Nanobody variants against a DUF2500 domain-containing protein

Target, a DUF2500 domain-containing protein from an Erysipelotrichia bacterium: MVILKGVKEKRNNDKAEILKRYGTVISKRFFVRSFTTYYVTFELDNSERKEFRVSAEKYGLLVENDYGLLTFQGTRFMSFERIK

Starting nanobody, numbered sequentially along the chain: QVQLQESGGGLVQAGGSLRLSCAASGGTSPFDDMGWFRQAPGKEREFVAASALVVGLTYYADSVRGRFTISRDNAKNTVYLEMNSLKPEDTAVYYCAADDDSYADSGGGEPEIFWGQGTQVTVSS

Predicted complex (target, then binder):
Amino acid sequence: MVILKGVKEKRNNDKAEILKRYGTVISKRFFVRSFTTYYVTFELDNSERKEFRVSAEKYGLLVENDYGLLTFQGTRFMSFERIK
Amino acid sequence: QVQLQESGGGLVQAGGSLRLSCAASGGTSPFDDMGWFRQAPGKEREFVAASALVVGLTYYADSVRGRFTISRDNAKNTVYLEMNSLKPEDTAVYYCAADDDSYADSGGGEPEIFWGQGTQVTVSS
Repeated sequence: MVILKGVKEKRNNDKAEILKRYGTVISKRFFVRSFTTYYVTFELDNSERKEFRVSAEKYGLLVENDYGLLTFQGTRFMSFERIK
Repeated sequence: QVQLQESGGGLVQAGGSLRLSCAASGGTSPFDDMGWFRQAPGKEREFVAASALVVGLTYYADSVRGRFTISRDNAKNTVYLEMNSLKPEDTAVYYCAADDDSYADSGGGEPEIFWGQGTQVTVSS
């Protein structure tokens, strides 16, 4: 059961600062257990790489090499405003 | 307020066919993942088949591959399961399931899966 891990992650994220960083989509992946879980990795302007779990809708919209302004809070993806 | 309504179950002889339908209502958009699970008496619920729209893939349990076909009508927000070459061991309550991927926006929250009420499929020898 992963309920405790999800609750702890949410609590940590709620306490984290909301950050805005320029970044590039560098990879996308999904995996299947029964249903599908989607992930997108960004490379930020400081060369740091961060992976986020995203919705199917966001996964379908984000394209490798998209550049823009990523908004996130801890491990939580919030938005991506594509510049180019 | 999301509701999944199955239909098409019934009694059929071994070797026969059935087509199950599941219509989803009450959501704000089509689900990415929709699929079917089943539960026989005394057994745990098991995966049967699923359709993932964003990646364009379908998945089947080994026990049904080649006999069952999942399909979707996205305009009707409906998923189907065509079951052919039915065997007595396919006897189960079949559940429609849909994955609400809004959990991805909560930074690690638990996924919310919506379930239908189930439809009985009975395969007689």

All structures here are models, and every gain or loss in binding is a computed prediction, not a measurement.

Variant 1. D33N changes CDR1 Asp33, which lies against the target's Phe35 and Thr36 and hydrogen bonds to both the backbone and side chain of Thr36. The result is a large predicted gain, and D33N enters the working design. Asn33 keeps the packing and the backbone bond but drops the side-chain bond. Since the two residues are nearly the same size, the likely benefit is that a neutral amide costs less to bury beside a phenyl ring than a carboxylate does.

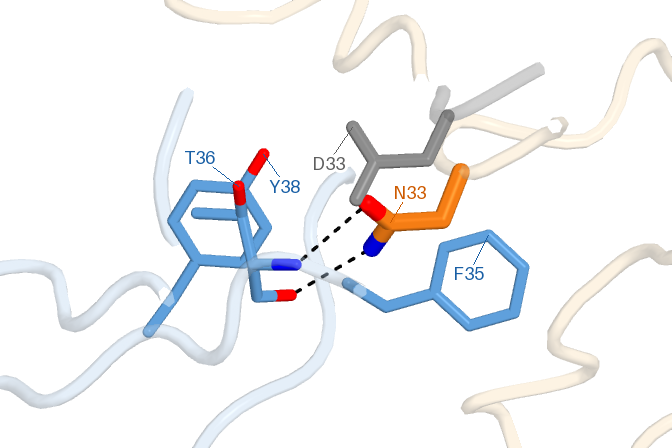
D33N beside target Phe35, Thr36 and Tyr38, with the old side chain gray, the new one orange and target residues blue. These views use one predicted model apiece and draw its polar contacts as dashes; the text goes by what most predictions agree on, which may be fewer bonds.

Variant 2. E110R reverses the charge of CDR3 Glu110, which only grazes the target's Gly6 and Val7. Predicted binding is essentially unchanged, and the mutation is not kept. Arg110 merely brushes Gly6, so charge seems to matter little at this peripheral site.

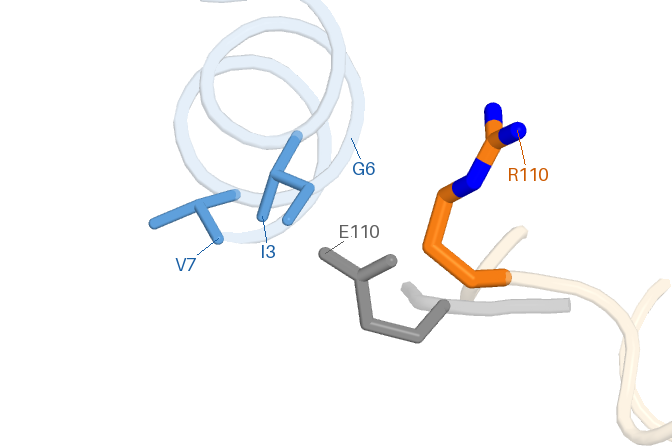
E110R near target Ile3, Gly6 and Val7.

Variant 3. V55D replaces CDR2 Val55, which sits among the target's Phe30, Tyr38 and Tyr59. A large predicted loss follows, and the nanobody no longer has a reliable placement on the target. These aromatic rings probably give a carboxylate little in return for the water it must shed.

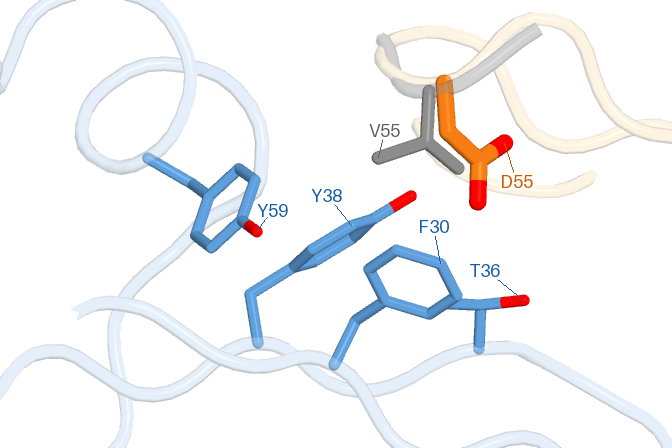
V55D, laid onto the earlier design's pose, with target Phe30, Thr36, Tyr38 and Tyr59.

Variant 4. N33H puts a ring in place of Asn33, which touches target Phe35 and Thr36 and bonds to the Thr36 backbone. This brings a large predicted loss. The model finds no dependable binding arrangement, perhaps because histidine is too bulky to fit here while preserving that bond.

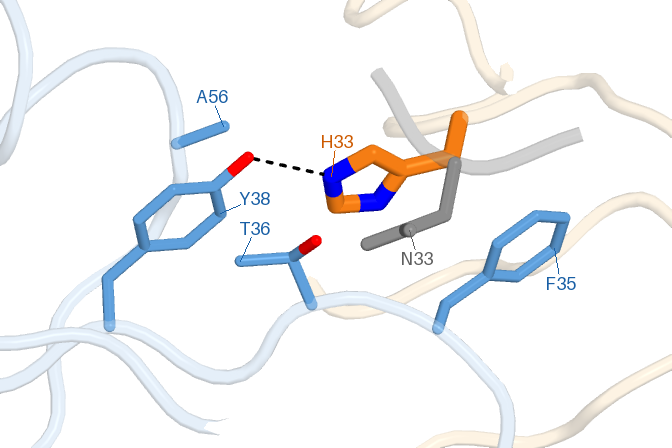
N33H with target Phe35, Thr36, Tyr38 and Ala56.

Variant 5. V54I and V55S alter neighbors in CDR2. Val54 rests on target Tyr38 and Ala56, and Val55 on target Phe30, Tyr38 and Tyr59. Together they give a predicted loss. Ile54 extends to the target's Tyr59, while Ser55 lets go of that ring and bonds to Tyr38 through its own backbone. Framework Phe37 also leaves target Ser34. Reduced nonpolar surface at 55 is a plausible cause, though neither mutation is tested alone.

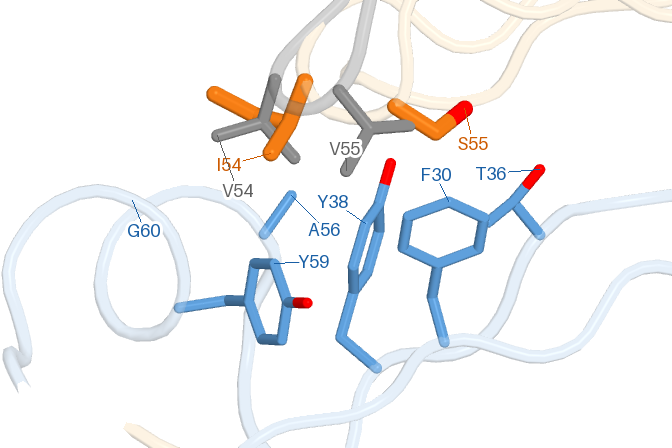
V54I and V55S with target Phe30, Thr36, Tyr38, Ala56, Tyr59 and Gly60.

Variant 6. S106D and G108Y fall in CDR3, where Ser106 skims the target's Arg76 and Phe77 and Gly108 skims Arg76. The prediction shows neither gain nor loss, and the working design stays as it is. Neither new side chain makes a lasting contact with the target, which suggests that this stretch of loop leaves them exposed to solvent.

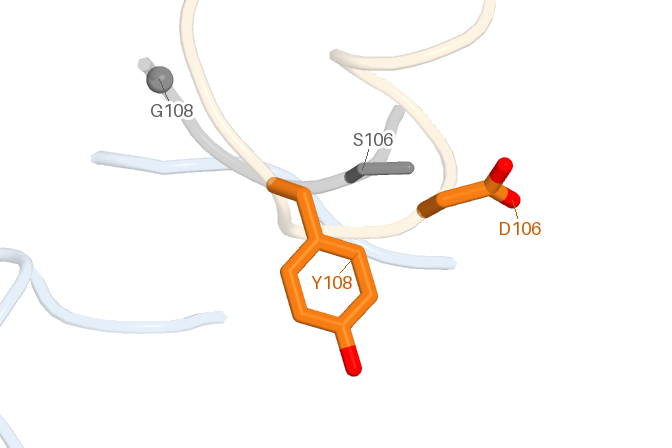
S106D and G108Y, with the old binder laid onto the new pose and no target residue near enough to draw.

Variant 7. V55P again replaces the valine that meets target Phe30, Tyr38 and Tyr59. The outcome is a predicted loss. Pro55 holds the first two rings but gives up Tyr59, which the binder's Val54 now reaches, and framework Phe37 parts from target Ser34. Proline is nonpolar, but its ring may constrain CDR2 and fill the site less well than a branched side chain.

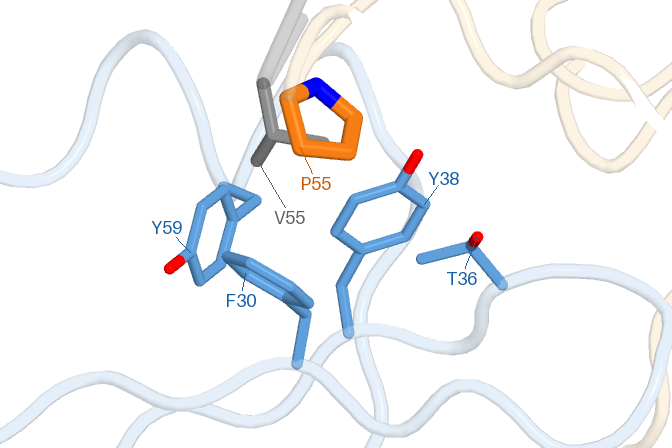
V55P with target Phe30, Thr36, Tyr38 and Tyr59.

Variant 8. D99W and D101I remove two CDR3 acids. Asp99 lies against target Phe35, while Asp101 touches target Ser55 and hydrogen bonds to the Ala56 backbone. The pair produces a large predicted loss, with no trustworthy model of the complex. Tryptophan may crowd Phe35, and an isoleucine side chain cannot hydrogen bond, so either could be responsible.

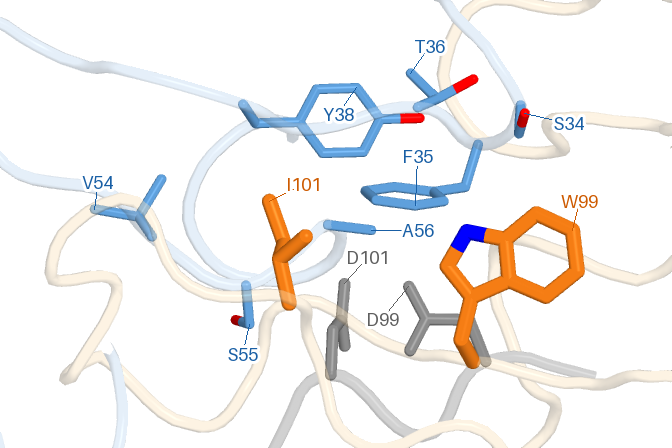
D99W and D101I with target Ser34, Phe35, Thr36, Tyr38, Val54, Ser55 and Ala56.

Variant 9. D32S shortens CDR1 Asp32, which hydrogen bonds to target Tyr38 and contacts both Tyr38 and Ala56. Y59H changes the binder's CDR2 Tyr59, which leans on target Val32. The combination is a predicted loss. Ser32 retains only a faint touch on Ala56, while His59 stays on Val32 and adds bonds to the backbone of target Arg33 and Ser34. Losing the hold on Tyr38 may outweigh those additions.

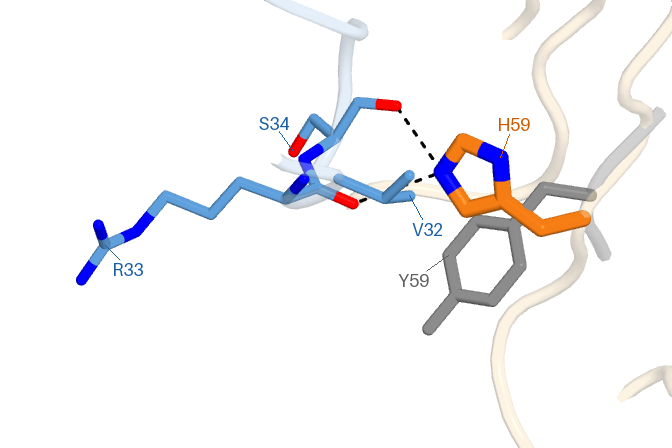
Y59H with target Val32, Arg33 and Ser34.

Variant 10. D32M changes only Asp32, the partner of target Tyr38 and Ala56. On its own it causes a large predicted loss, and the docking becomes uncertain. Methionine is longer and a poor acceptor for the tyrosine hydroxyl, so the site appears to need a short, strong acceptor more than nonpolar bulk.

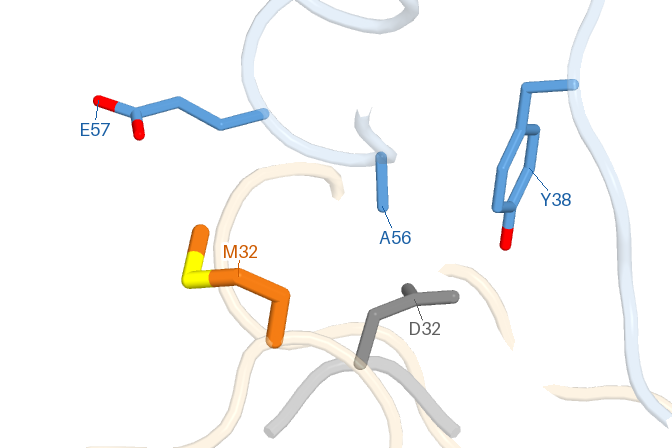
D32M with target Tyr38, Ala56 and Glu57.

Variant 11. Y59I and D99R replace the binder's Tyr59, on target Val32, and Asp99, on target Phe35. They yield a predicted gain, and both join the working design. Ile59 maintains the Val32 contact. Arg99 stays against Phe35 and adds hydrogen bonds to the target's Thr36 backbone and to Thr37. Elsewhere in CDR3, Gly107 bonds to target Asn13, Asp101 loses its bond to Ala56, and Asp105 moves off target Lys58 and the like-charged Glu57. Arginine's reach and donor groups offer a likely explanation, but Ile59 may share the credit.

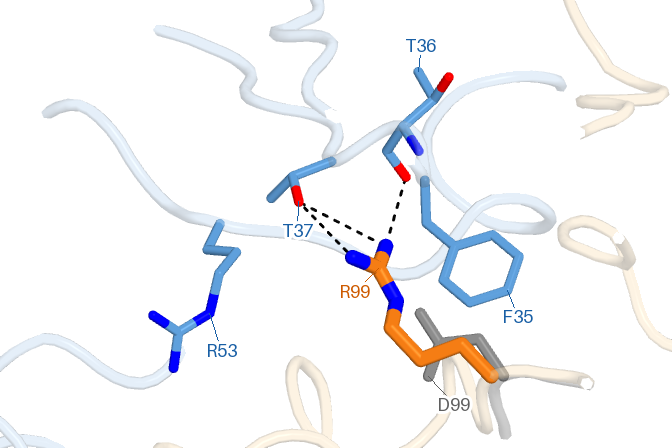
D99R with target Phe35, Thr36, Thr37 and Arg53.

Variant 12. G109R adds a side chain to CDR3 Gly109, whose backbone bonds to that of target Gly6. Predicted binding holds level, and the mutation is set aside. Arg109 loses the bond and only brushes Gly6, suggesting that this outlying contact contributes little.

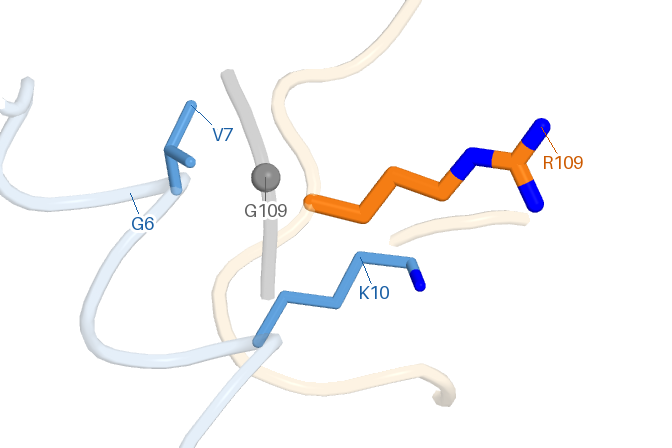
G109R near target Gly6, Val7 and Lys10.

Variant 13. N33Y and D101S change Asn33, on target Phe35 and Thr36, and Asp101, now in only light contact with target Ser55 and Ala56. The predicted loss is large. Tyr33 trades Thr36 for the Ser34 backbone, and although it still meets Phe35, the binder's Ala50 and Ala97 come away from that ring. New backbone bonds from Ser101 to target Ala56 and Glu57, and a salt bridge from Asp105 to target Arg53, do not compensate. As with histidine, excess bulk at 33 is a likely cause, though Ser101 may contribute.

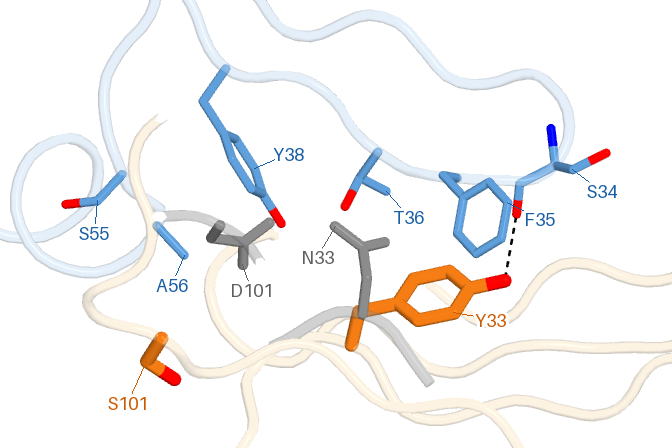
N33Y and D101S with target Ser34, Phe35, Thr36, Tyr38, Ser55 and Ala56.

Variant 14. D32V replaces the aspartate bonded to target Tyr38, and A97L enlarges CDR3 Ala97, which touches target Phe35. A large predicted loss results, and the model cannot settle on a binding orientation. Valine cannot make the Tyr38 bond, and leucine may take up room that Phe35 needs. The two effects cannot be separated.

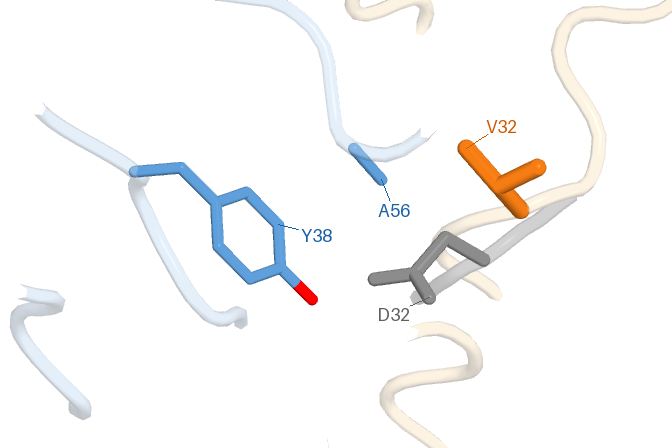
D32V with target Tyr38 and Ala56.

Variant 15. V55I and Y103W enlarge CDR2 Val55, among target Phe30, Tyr38 and Tyr59, and CDR3 Tyr103, against target Arg53. This is a predicted gain, and the working design takes both. Ile55 keeps all three aromatic partners, and Trp103 spans Arg53 and Thr37. Nearby, Asp101 recovers its bond to the target's Ala56 backbone and Ala104 settles against target Ser55. Fuller packing at 55 and a broader ring against the arginine could each help, but neither is isolated.

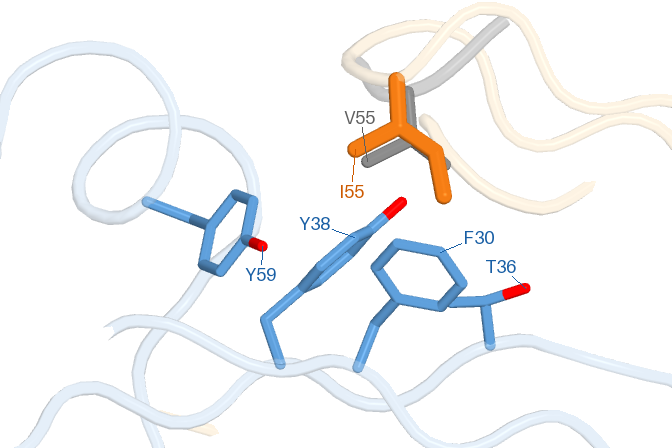
V55I with target Phe30, Thr36, Tyr38 and Tyr59.

Variant 16. D32Y replaces Asp32, on target Tyr38 and Ala56, and G107A changes the CDR3 glycine whose backbone bonds to target Asn13. The variant shows a large predicted loss. Tyr32 abandons Tyr38 to lie on Ala56 and Glu57, and Ala107 switches to target Arg76. The binder's Ala50 also leaves Phe35, and Gly109 loses its bond to Gly6. The missing Tyr38 bond fits the other results at 32, although the rearranged CDR3 may add to the cost.

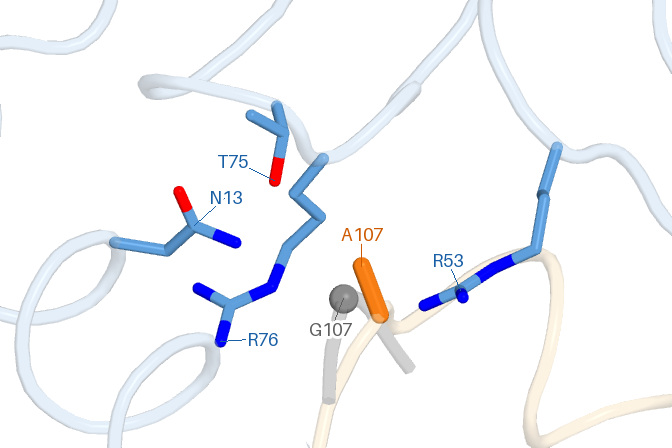
G107A with target Asn13, Arg53, Thr75 and Arg76.

Variant 17. A52P changes CDR2 Ala52, which grazes target Thr36 and Tyr38. D101Q lengthens Asp101, which contacts target Ser55 and Ala56 and bonds to the Ala56 backbone. Together they bring a large predicted loss. Pro52 presses against Thr36, and Gln101 bonds to the target's Glu57 backbone instead. The binder's Asp32, though unmutated, loses both Tyr38 and Ala56, so either mutation may do harm by displacing it.

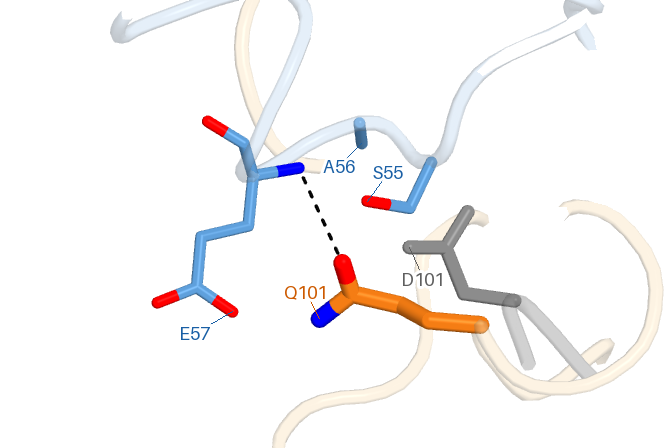
D101Q with target Ser55, Ala56 and Glu57.

Variant 18. G35K gives a long, charged side chain to CDR1 Gly35, which lightly touches the target's Phe35. The model returns a large predicted loss. Lys35 contacts that ring and bonds to the target's Ser34 backbone, but the binder's Phe37 and Ala50 lose Phe35, and Phe47 loses Ser34. Glycine probably leaves a hollow for the target's ring, which lysine obstructs.

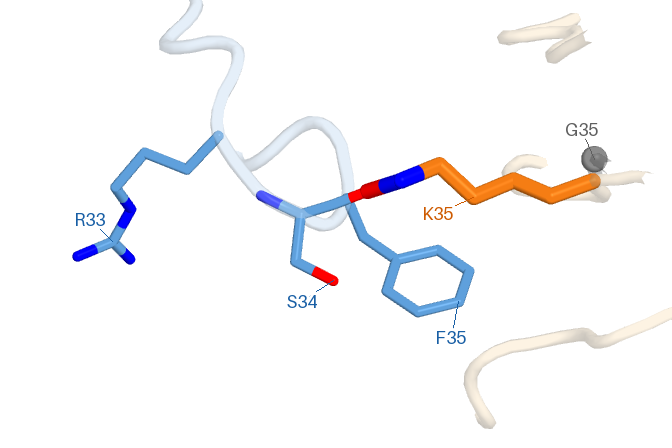
G35K with target Arg33, Ser34 and Phe35.

Variant 19. E110Y replaces Glu110, which in the working design rests on target Leu4 and bonds to the Gly6 backbone. There is no appreciable predicted change, and the mutation is not adopted. Tyr110 contacts Leu4 and Gly6 and bonds to the backbone of Lys5 and Gly6. The added contacts do not account for the flat result, though it matches the tolerance seen with arginine.

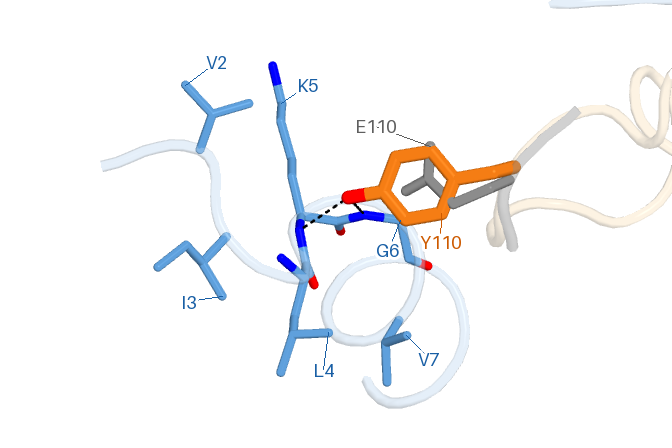
E110Y with target Val2, Ile3, Leu4, Lys5, Gly6 and Val7.

The best design overall is variant 15, carrying D33N, V55I, Y59I, D99R and Y103W. It represents a large predicted gain over the start, and confidence in its modeled interface is moderate.

Final nanobody: QVQLQESGGGLVQAGGSLRLSCAASGGTSPFDNMGWFRQAPGKEREFVAASALVIGLTIYADSVRGRFTISRDNAKNTVYLEMNSLKPEDTAVYYCAARDDSWADSGGGEPEIFWGQGTQVTVSS

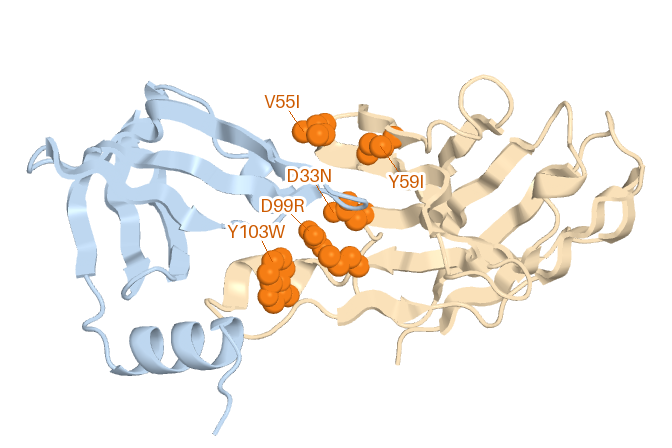
The final complex, with the target pale blue, the binder pale orange and side chains that differ from the start as orange spheres.

The predictions favor a binder that makes room for the target's Phe35, surrounding it with framework Phe37, Ala50, Ala97 and Ile113 and leaving position 35 as glycine. Beside it, position 33 does best as a small, neutral asparagine bonded to the target's Thr36 backbone. Aspartate is less favorable there, and rings are best avoided.

Around the target's Tyr38, the models favor Asp32 as a hydrogen-bond acceptor and a branched nonpolar residue, valine or isoleucine, at binder position 55. Every variant replacing Asp32, or placing aspartate, serine or proline at 55, is a predicted loss. Asp101 also looks worth keeping near target Ser55 and Ala56, although it is never changed alone.

Arg99 reaching target Thr36 and Thr37, Ile59 on target Val32 and Trp103 against target Arg53 all belong to favorable pairs, so their individual worth is uncertain. Binder positions 106, 108, 109 and 110 accept the charged or aromatic residues tried with no predicted benefit. New contacts there or elsewhere appear unlikely to make up for disturbing the fit around the target's Phe35 and Tyr38.